We begin with an 84-residue helical minibinder and its target, the protease inhibitor Inh from Methylobacteriaceae, whose sequence here may be just one domain of the protein.

Target sequence: MRIAEILTAAGLCLSLAASDAVAQGGLAGLQGAWLSGSEDCAEIFATGGKGPSFKKPVDIFAPAFIVAGNRLRTPQASCRIKAVKPDGDRQRLALDCANAVAGSQVGVLLSVQSDGSLRRYFNAHDTTGTQYKQCSR

Starting design: MSEREREVVEKVKMFLLQASLFATREELRAINKALKSDDPETYLEVYERFKEFLRERGLEPIDDEDEAYLFHEFFVEYARELFR

In silico complex, binder last:
Amino acid sequence: MRIAEILTAAGLCLSLAASDAVAQGGLAGLQGAWLSGSEDCAEIFATGGKGPSFKKPVDIFAPAFIVAGNRLRTPQASCRIKAVKPDGDRQRLALDCANAVAGSQVGVLLSVQSDGSLRRYFNAHDTTGTQYKQCSR
Amino acid sequence: MSEREREVVEKVKMFLLQASLFATREELRAINKALKSDDPETYLEVYERFKEFLRERGLEPIDDEDEAYLFHEFFVEYARELFR
């Protein structure tokens, strides 16, 4: 006397739904709080949180941005990151951004440096760019 | 609003969006100073950054004195919302 269990061979559609993994893979190196120049991270970003955030009250003049997931935020604007595409040794971001007065799609050229800093380039011809240090991940 | 005015407003708004994203502290201070000053040098500095923004996007720079005047009026109006 045996109990027969029906083992249906699972059609495992092993969904290899790593769709968008390439775009988010490029996005992984961009995560964090980024600050331009010699400014002090502790004056701009909150400490001890569960991820990067701006210190309150927010310094609206801070040359800073936060990338968290598919979002990019500055003191006065917020963006959704629509795509990250390689462009030589740089990455081209397509952003959907808004501030208090306007919304538009915005393109950005970025390069993560070997020392963990990030450069933002004005256009394809800019060889200098603006350097950002990573204040936190 | 006229078509010319609409085009200038759109360019001003796009410039201010770019500034709110990636301007330096010095650039943002220059924008704020322009809002509080009648000094022509301050307005000229901001206007030159606006022209550079247009060139970056492959847009024709504004050479027309009437459009420069409209830029100033709309720039002051819209930039105030960012620095209030």

All the structures and outcomes here are computational predictions rather than measurements, so experiments might show different effects on binding.

The binder lays helix 1 against the target's strands. Its L17 and L21 rest on a largely nonpolar patch that includes target C97 and V106, while its F22 meets target F65, V108 and R120. Binder L16 and S20 hydrogen-bond to target N99, and S20 also bonds through its backbone to target T74.

From helix 2, binder R25 forms salt bridges with target E39 and D59, and binder L28 and N32 lean on F61, an aromatic residue in a target loop. Helices 3 and 4 add contacts around the edges. Each mutant is built on the best design so far, which we call the working design, and compared with it. Substitutions are always in the binder.

## Mutant 1: R57H

With R57H in helix 3, the design is expected to bind about as well as before. The arginine donates a hydrogen bond to the backbone of target Q105, whereas the shorter histidine rests against target V106. Binder E56 also loses touch with target F122. That hydrogen bond appears dispensable, but replacing it brings no advantage, so we keep the starting design.

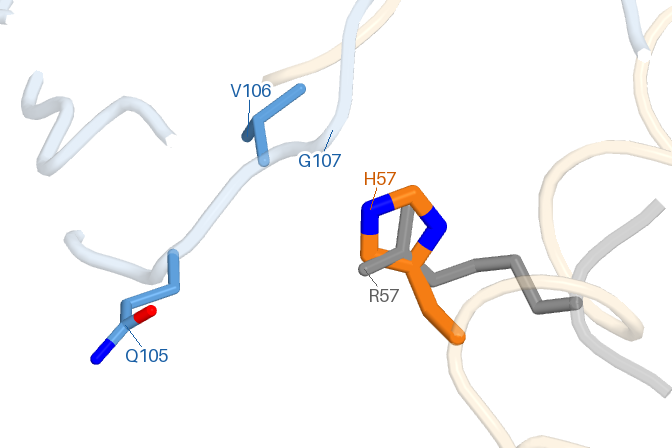
R57H beside target Q105, V106 and G107, with the old side chain in gray, the new one in orange and target residues in blue. These views use one predicted model apiece and draw its polar contacts as dashes; some don't hold up in repeat predictions, and the text doesn't count them.

## Mutant 2: L17A, E52Y, E56K

Together, L17A, E52Y and E56K are expected to make a weaker binder. Leucine 17 in helix 1 spreads across target C97, A98, N99, G103, S104 and V106, but alanine only grazes the last two. Nearby, binder L16 loses its backbone bond to target N99, and binder K13 leaves target A102.

In helix 3, Y52 finds no lasting contact, while K56 stays on target F122 and adds a backbone bond to target N123. Lost packing at position 17 is the likeliest cause, though the substitutions are not separated. None is kept.

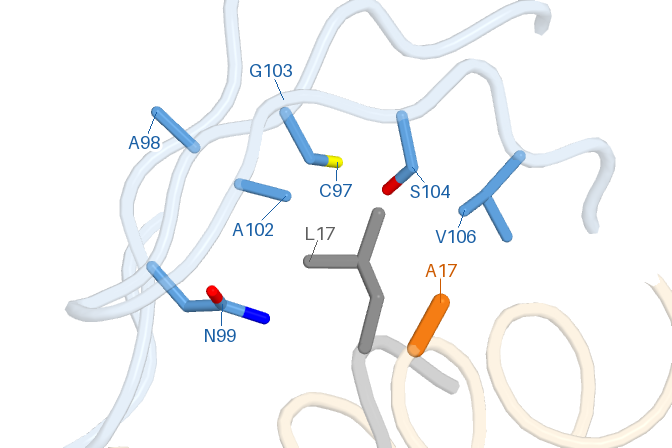
L17A with target C97, A98, N99, A102, G103, S104 and V106.

## Mutant 3: K33E, I62V, Y78K

Combining K33E, I62V and Y78K leaves predicted binding essentially unchanged. Binder positions 33, in helix 2, and 62, in a loop, have no sustained contact with the target in either form. In helix 4, Y78 lies against target V101, which lysine merely brushes. This peripheral contact seems to matter little, and the working design stands.

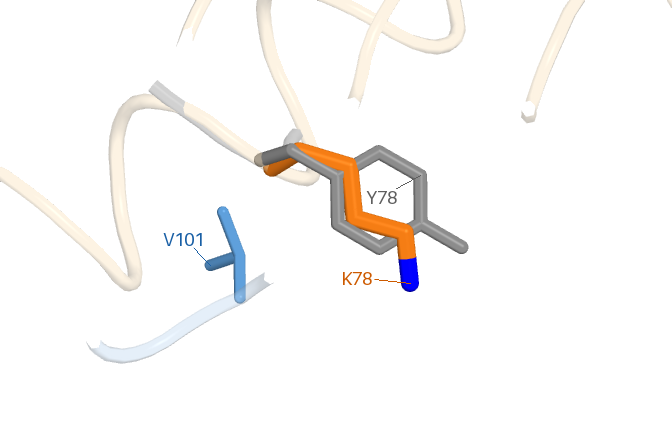
Y78K next to target V101.

## Mutant 4: E56W

The E56W mutant is expected to be neither a stronger nor a weaker binder. Glutamate at this helix 3 position already touches target F122, and tryptophan extends the contact to target N123. Meanwhile, binder S20 loses its packing against target N99. A large ring covers more of this edge without any apparent net benefit, so glutamate stays.

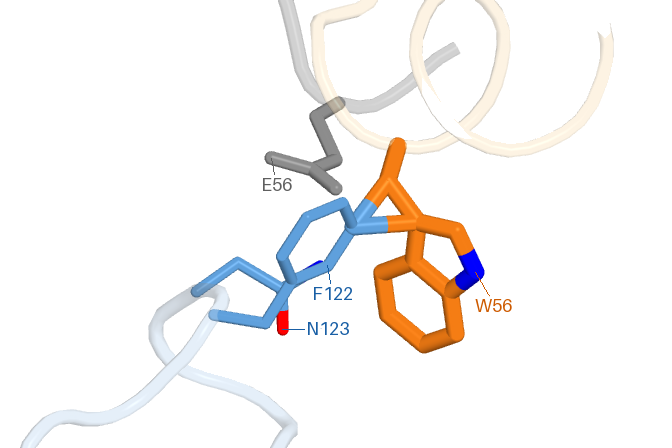
E56W alongside target F122 and N123.

## Mutant 5: L17I, S20L, L82F

We expect a much weaker binder from L17I, S20L and L82F. Isoleucine 17 holds on to target C97, N99 and V106 but loses the rest of leucine's footprint. Leucine 20 gives up the serine's hydrogen bonds to target T74 and N99 and only skims target Q76. In helix 4, F82 sits on target N99, as leucine does.

Next to position 20, binder L21 shifts from target A77 to T74, and farther away binder E81 leaves target V101. Replacing a small hydrogen-bonding residue with a bulky nonpolar one plausibly does much of the damage, although the others may contribute. We drop this mutant.

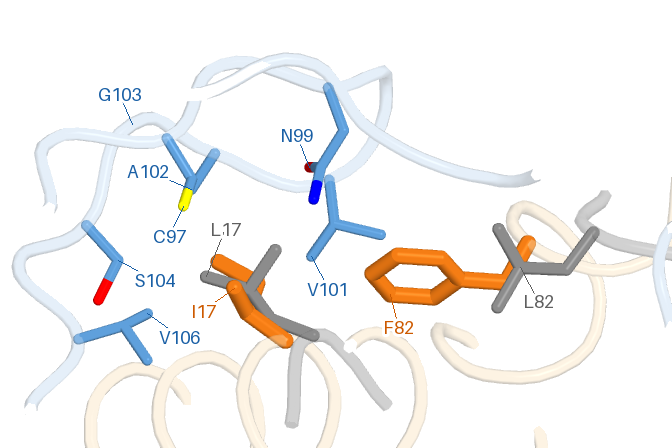
L17I and L82F among target C97, N99, V101, A102, G103, S104 and V106.

## Mutant 6: S20K

On its own, S20K is expected to give a far weaker binder. The serine's bonds to target T74 and N99 disappear, the lysine makes only glancing contact with target Q76 and N99, and the binder shifts on the target. Along helix 1, K13 loses target A102, L16 loses its bond to target N99, and L17 loses target C97.

Here we can assign the effect to one position. Lysine can donate hydrogen bonds, so polarity alone is evidently insufficient. The site probably needs a side chain small enough to let the helix sit close, and we retain serine.

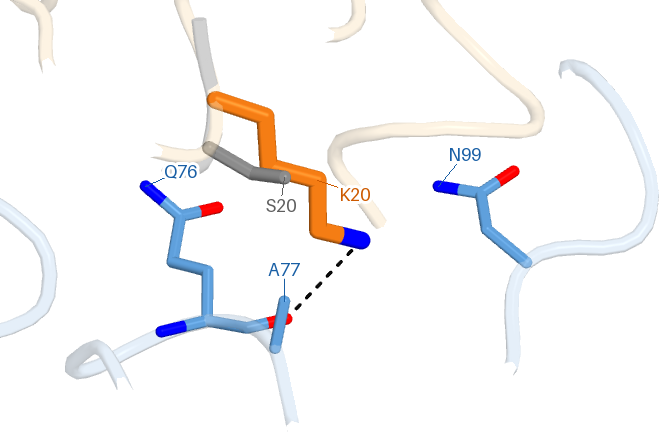
S20K near target Q76, A77 and N99.

## Mutant 7: F83Y

F83Y, at the end of helix 4, is expected to be a comparable binder. Either ring rests on target F61. Binder L82 gains a backbone hydrogen bond to target Q76, while binder S20 stops packing against target N99. The added hydroxyl seems to be tolerated without helping, and we stay with the starting design.

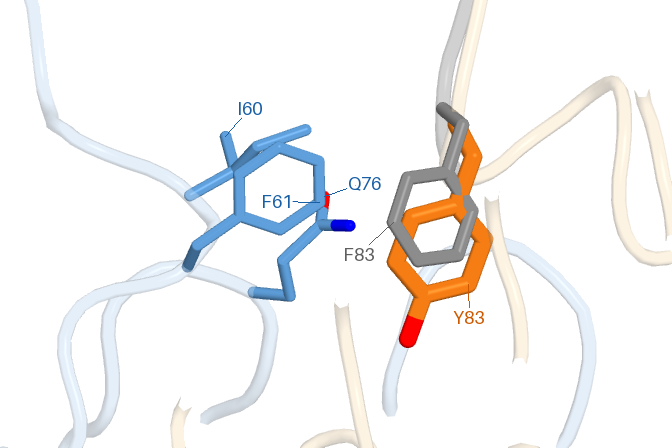
F83Y with target I60, F61 and Q76.

## Mutant 8: L17S, S20T, L21D

L17S, S20T and L21D yield what is expected to be a much weaker binder. The model cannot place it reliably on the target, so we have no new contacts to read. The original leucines in helix 1 cover nonpolar surface, with L21 on target A77, C79, C97 and V106. Serine would cover less, and burying aspartate's charge there would be costly. That is a reasonable explanation, but it leaves the effect of threonine at position 20 unresolved. The set is discarded.

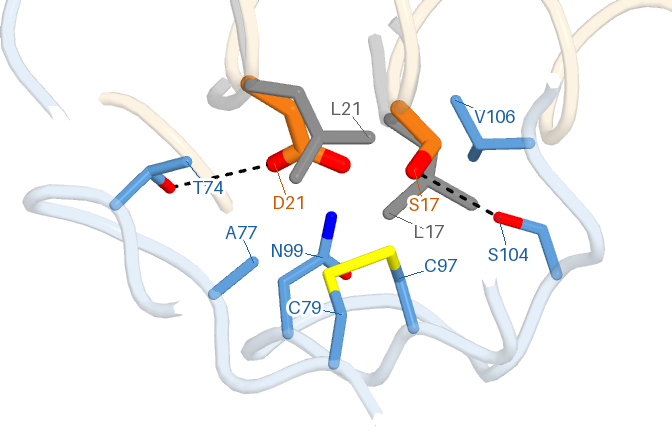
L21D and L17S with target T74, A77, C79, C97, N99, S104 and V106.

## Mutant 9: N32Y

With N32Y in helix 2, the design is expected to be a stronger binder. Asparagine and tyrosine both contact target F61, but tyrosine offers a broad aromatic face in place of a small polar amide. Binder F83 also picks up target I60. The partner at position 32 is the same, so we infer that the gain comes from a better fit against this hydrophobic loop. This mutant becomes the working design.

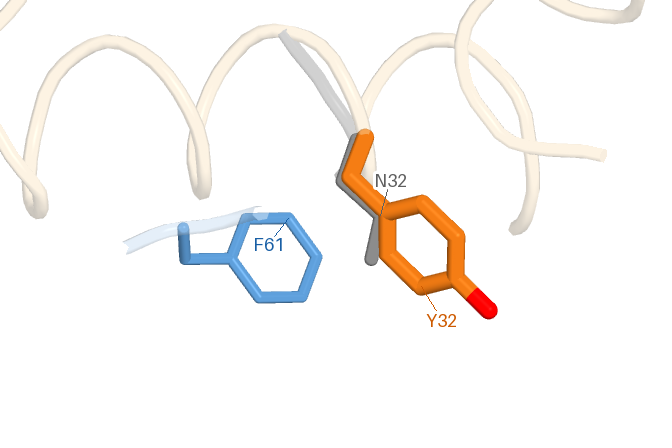
N32Y against target F61.

## Mutant 10: L82R

Adding L82R is expected to produce a far weaker binder. In the working design, this helix 4 leucine lies against target Q76 and N99. Arginine keeps Q76, bonds to its backbone and reaches target A100, but leaves N99.

The effects spread to helix 1. Binder M14, S20 and F22 gain contacts with target S104, Q76 and L72, respectively, while binder L17 and L21 lose target C97 and C79. Binder E56 also leaves target F122. The long, charged side chain may unsettle the central packing, at a cost that the new contacts cannot repay. Leucine stays.

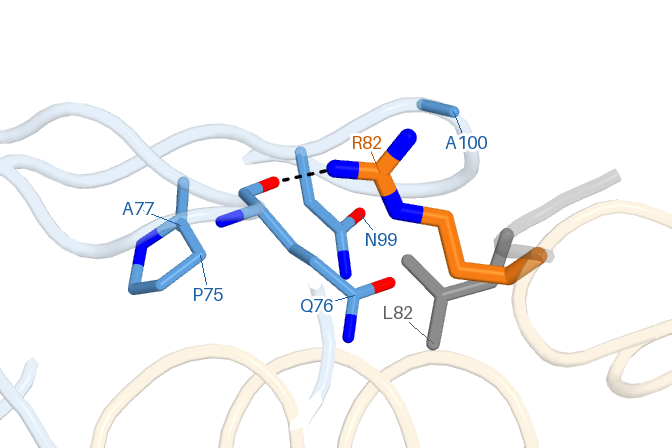
L82R beside target P75, Q76, A77, N99 and A100.

## Mutant 11: Q18E, A23G, T42A

A stronger binder is expected when Q18E, A23G and T42A are made together. Position 18 in helix 1 only grazes target V106, before and after, and the same holds for loop position 23 and target P63. Position 42 in helix 3 makes no lasting contact. Binder L17 even loses target C97.

The contacts do not explain this gain. Glycine might ease the turn between the first two helices, but we cannot credit any one substitution. All three join N32Y in the working design.

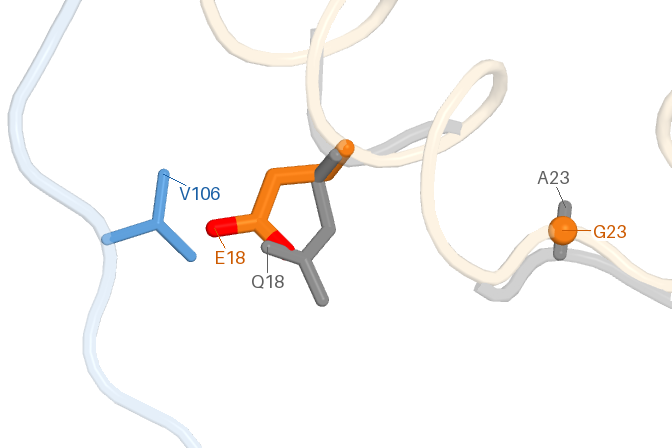
Q18E and A23G, shown with target V106.

## Mutant 12: L16Q

L16Q, in helix 1, is expected to be a weaker binder. Leucine bonds to target N99 through its backbone, while glutamine also hydrogen-bonds to N99 and adds contact with target V101. Nothing in those contacts accounts for the decline. Perhaps leucine better supports the helix, or glutamine pays for shedding water. We keep leucine.

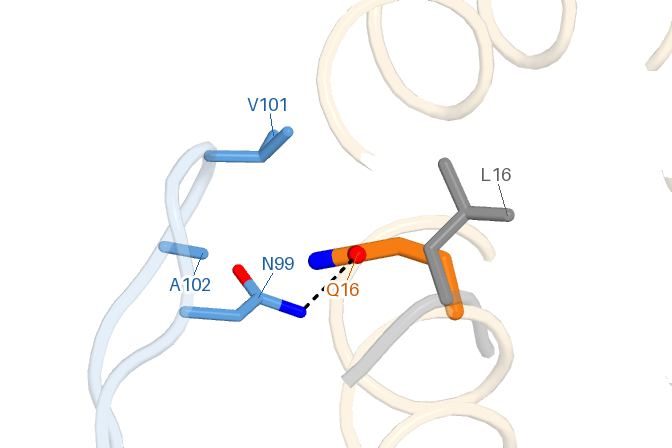
L16Q near target N99, V101 and A102.

## Mutant 13: R25L

For R25L, the expectation is a weaker binder. This helix 2 arginine pairs with target E39 and D59 while lying against target F61 and P63. Leucine cannot form the salt bridges and scarcely reaches either ring. Binder F22 gains target L72, but binder R29 loses target F61 and binder L16 loses its bond to target N99. Both charge and reach appear useful here, so arginine remains.

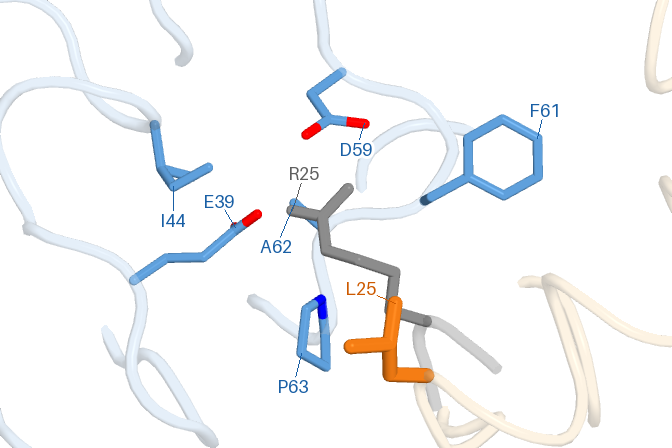
R25L with target E39, I44, D59, F61, A62 and P63.

## Mutant 14: L17G, L28F, E81Q

The combination of L17G, L28F and E81Q is expected to be a much weaker binder. Glycine 17 abandons leucine's contacts with target A98, N99 and S104, and just brushes target V101. Its binder neighbors K13, L16 and L21 lose their links to target A102, N99 and A77, respectively.

In helix 2, F28 keeps target F61 and adds Q76, while in helix 4, Q81 moves from target V101 to A100. Binder E18 gains a salt bridge to target R120, and binder E56 a backbone bond to target N123. Glycine is the leading suspect, since it removes packing and tends to destabilize helices, but it is not tested alone. The working design is unchanged.

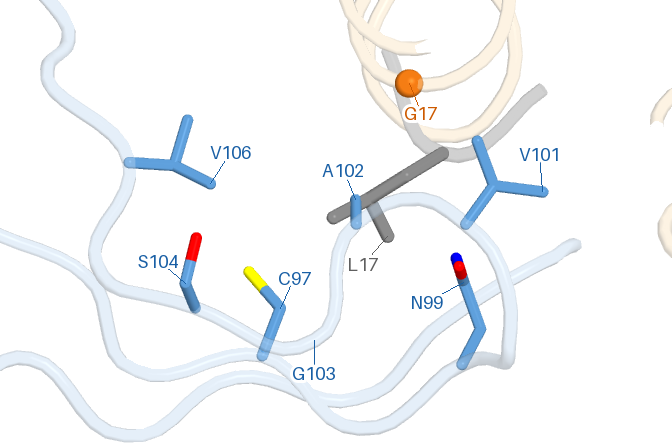
L17G among target C97, N99, V101, A102, G103, S104 and V106.

## Mutant 15: L28K, S37E, I62V

With L28K, S37E and I62V, we expect an equally good binder, more or less. Lysine 28 preserves leucine's contact with target F61, presumably through its hydrocarbon stem, and bonds to the backbone of target A62. Binder loop positions 37 and 62 form no steady contacts either way. Binder L17 regains target C97, and binder S20 settles against target Q76 and N99. These additions bring no clear advantage, and we do not carry the substitutions forward.

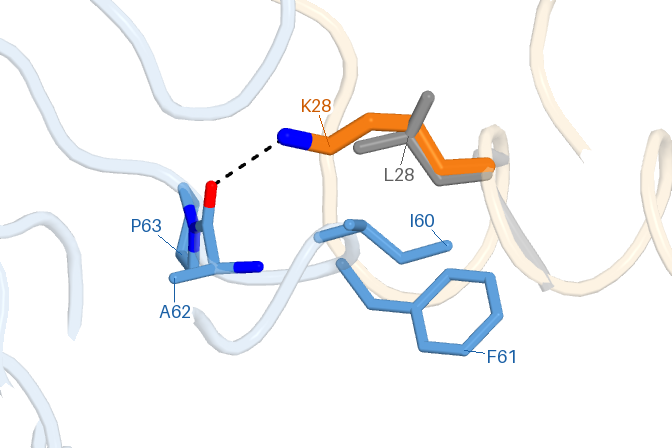
L28K beside target I60, F61, A62 and P63.

## Mutant 16: S20L, F22D, L82Y

S20L, F22D and L82Y together are expected to make a far weaker binder, and no dependable bound arrangement emerges. In the working design, S20 bonds to target T74 and N99, F22 nestles against target F65, V108 and R120, and L82 lies on target Q76 and N99. Leucine would likely crowd position 20, aspartate would put a charge where a ring covers nonpolar surface, and tyrosine would add bulk at position 82. Any of these could contribute, and none is kept.

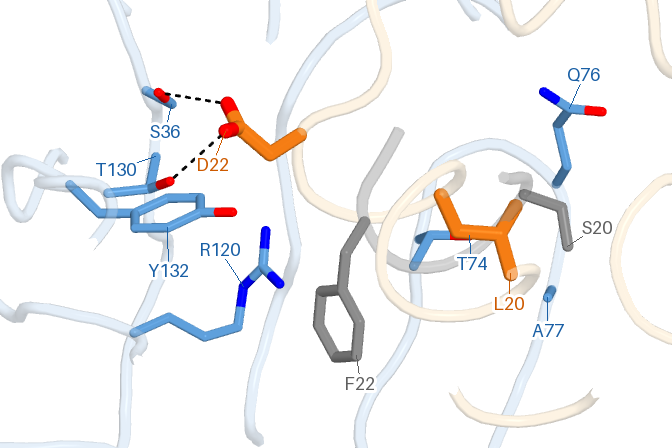
F22D and S20L with target S36, T74, Q76, A77, R120, T130 and Y132.

## What this target asks of a binder

The best design overall is mutant 11, which carries Q18E, A23G, N32Y and T42A. It is expected to be a stronger binder than the starting design, and its interface is modelled with confidence.

Final design: MSEREREVVEKVKMFLLEASLFGTREELRAIYKALKSDDPEAYLEVYERFKEFLRERGLEPIDDEDEAYLFHEFFVEYARELFR

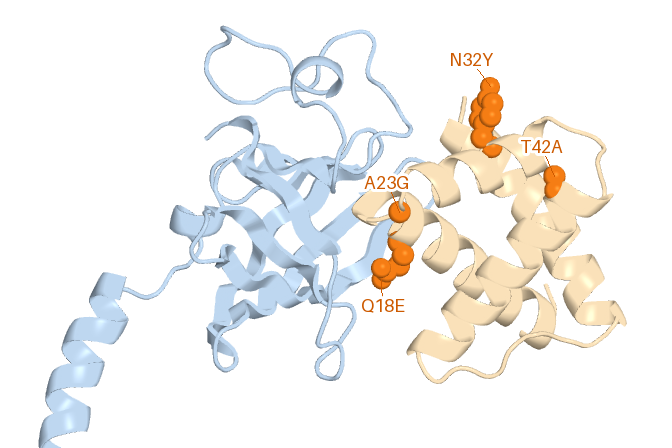
The whole final complex, with the target in pale blue, the binder in pale orange and the side chains that differ from the start as orange spheres.

The predictions favor a closely seated helix 1, with binder L17, L21 and F22 covering the target's nonpolar strand surface and a small serine at position 20 bonding to target T74 and N99. The evidence for serine includes a single substitution, whereas those hydrophobic positions are changed only in combinations. Leucine is also preferred to glutamine at binder position 16 and to arginine at 82, both beside target N99.

On helix 2, the predictions favor arginine at 25 to reach target E39 and D59, and an aromatic tyrosine at 32 against target F61. E18, G23 and A42 are supported only as a group. Binder positions 28, 56, 57, 78 and 83 each accept at least one alternative with little predicted change.

What the predictions discourage is bulk at position 20, small or charged replacements for the central hydrophobic residues, and loss of the salt bridges at 25. An extra hydrogen bond or contact at the edge is not expected to make up for disturbing that center.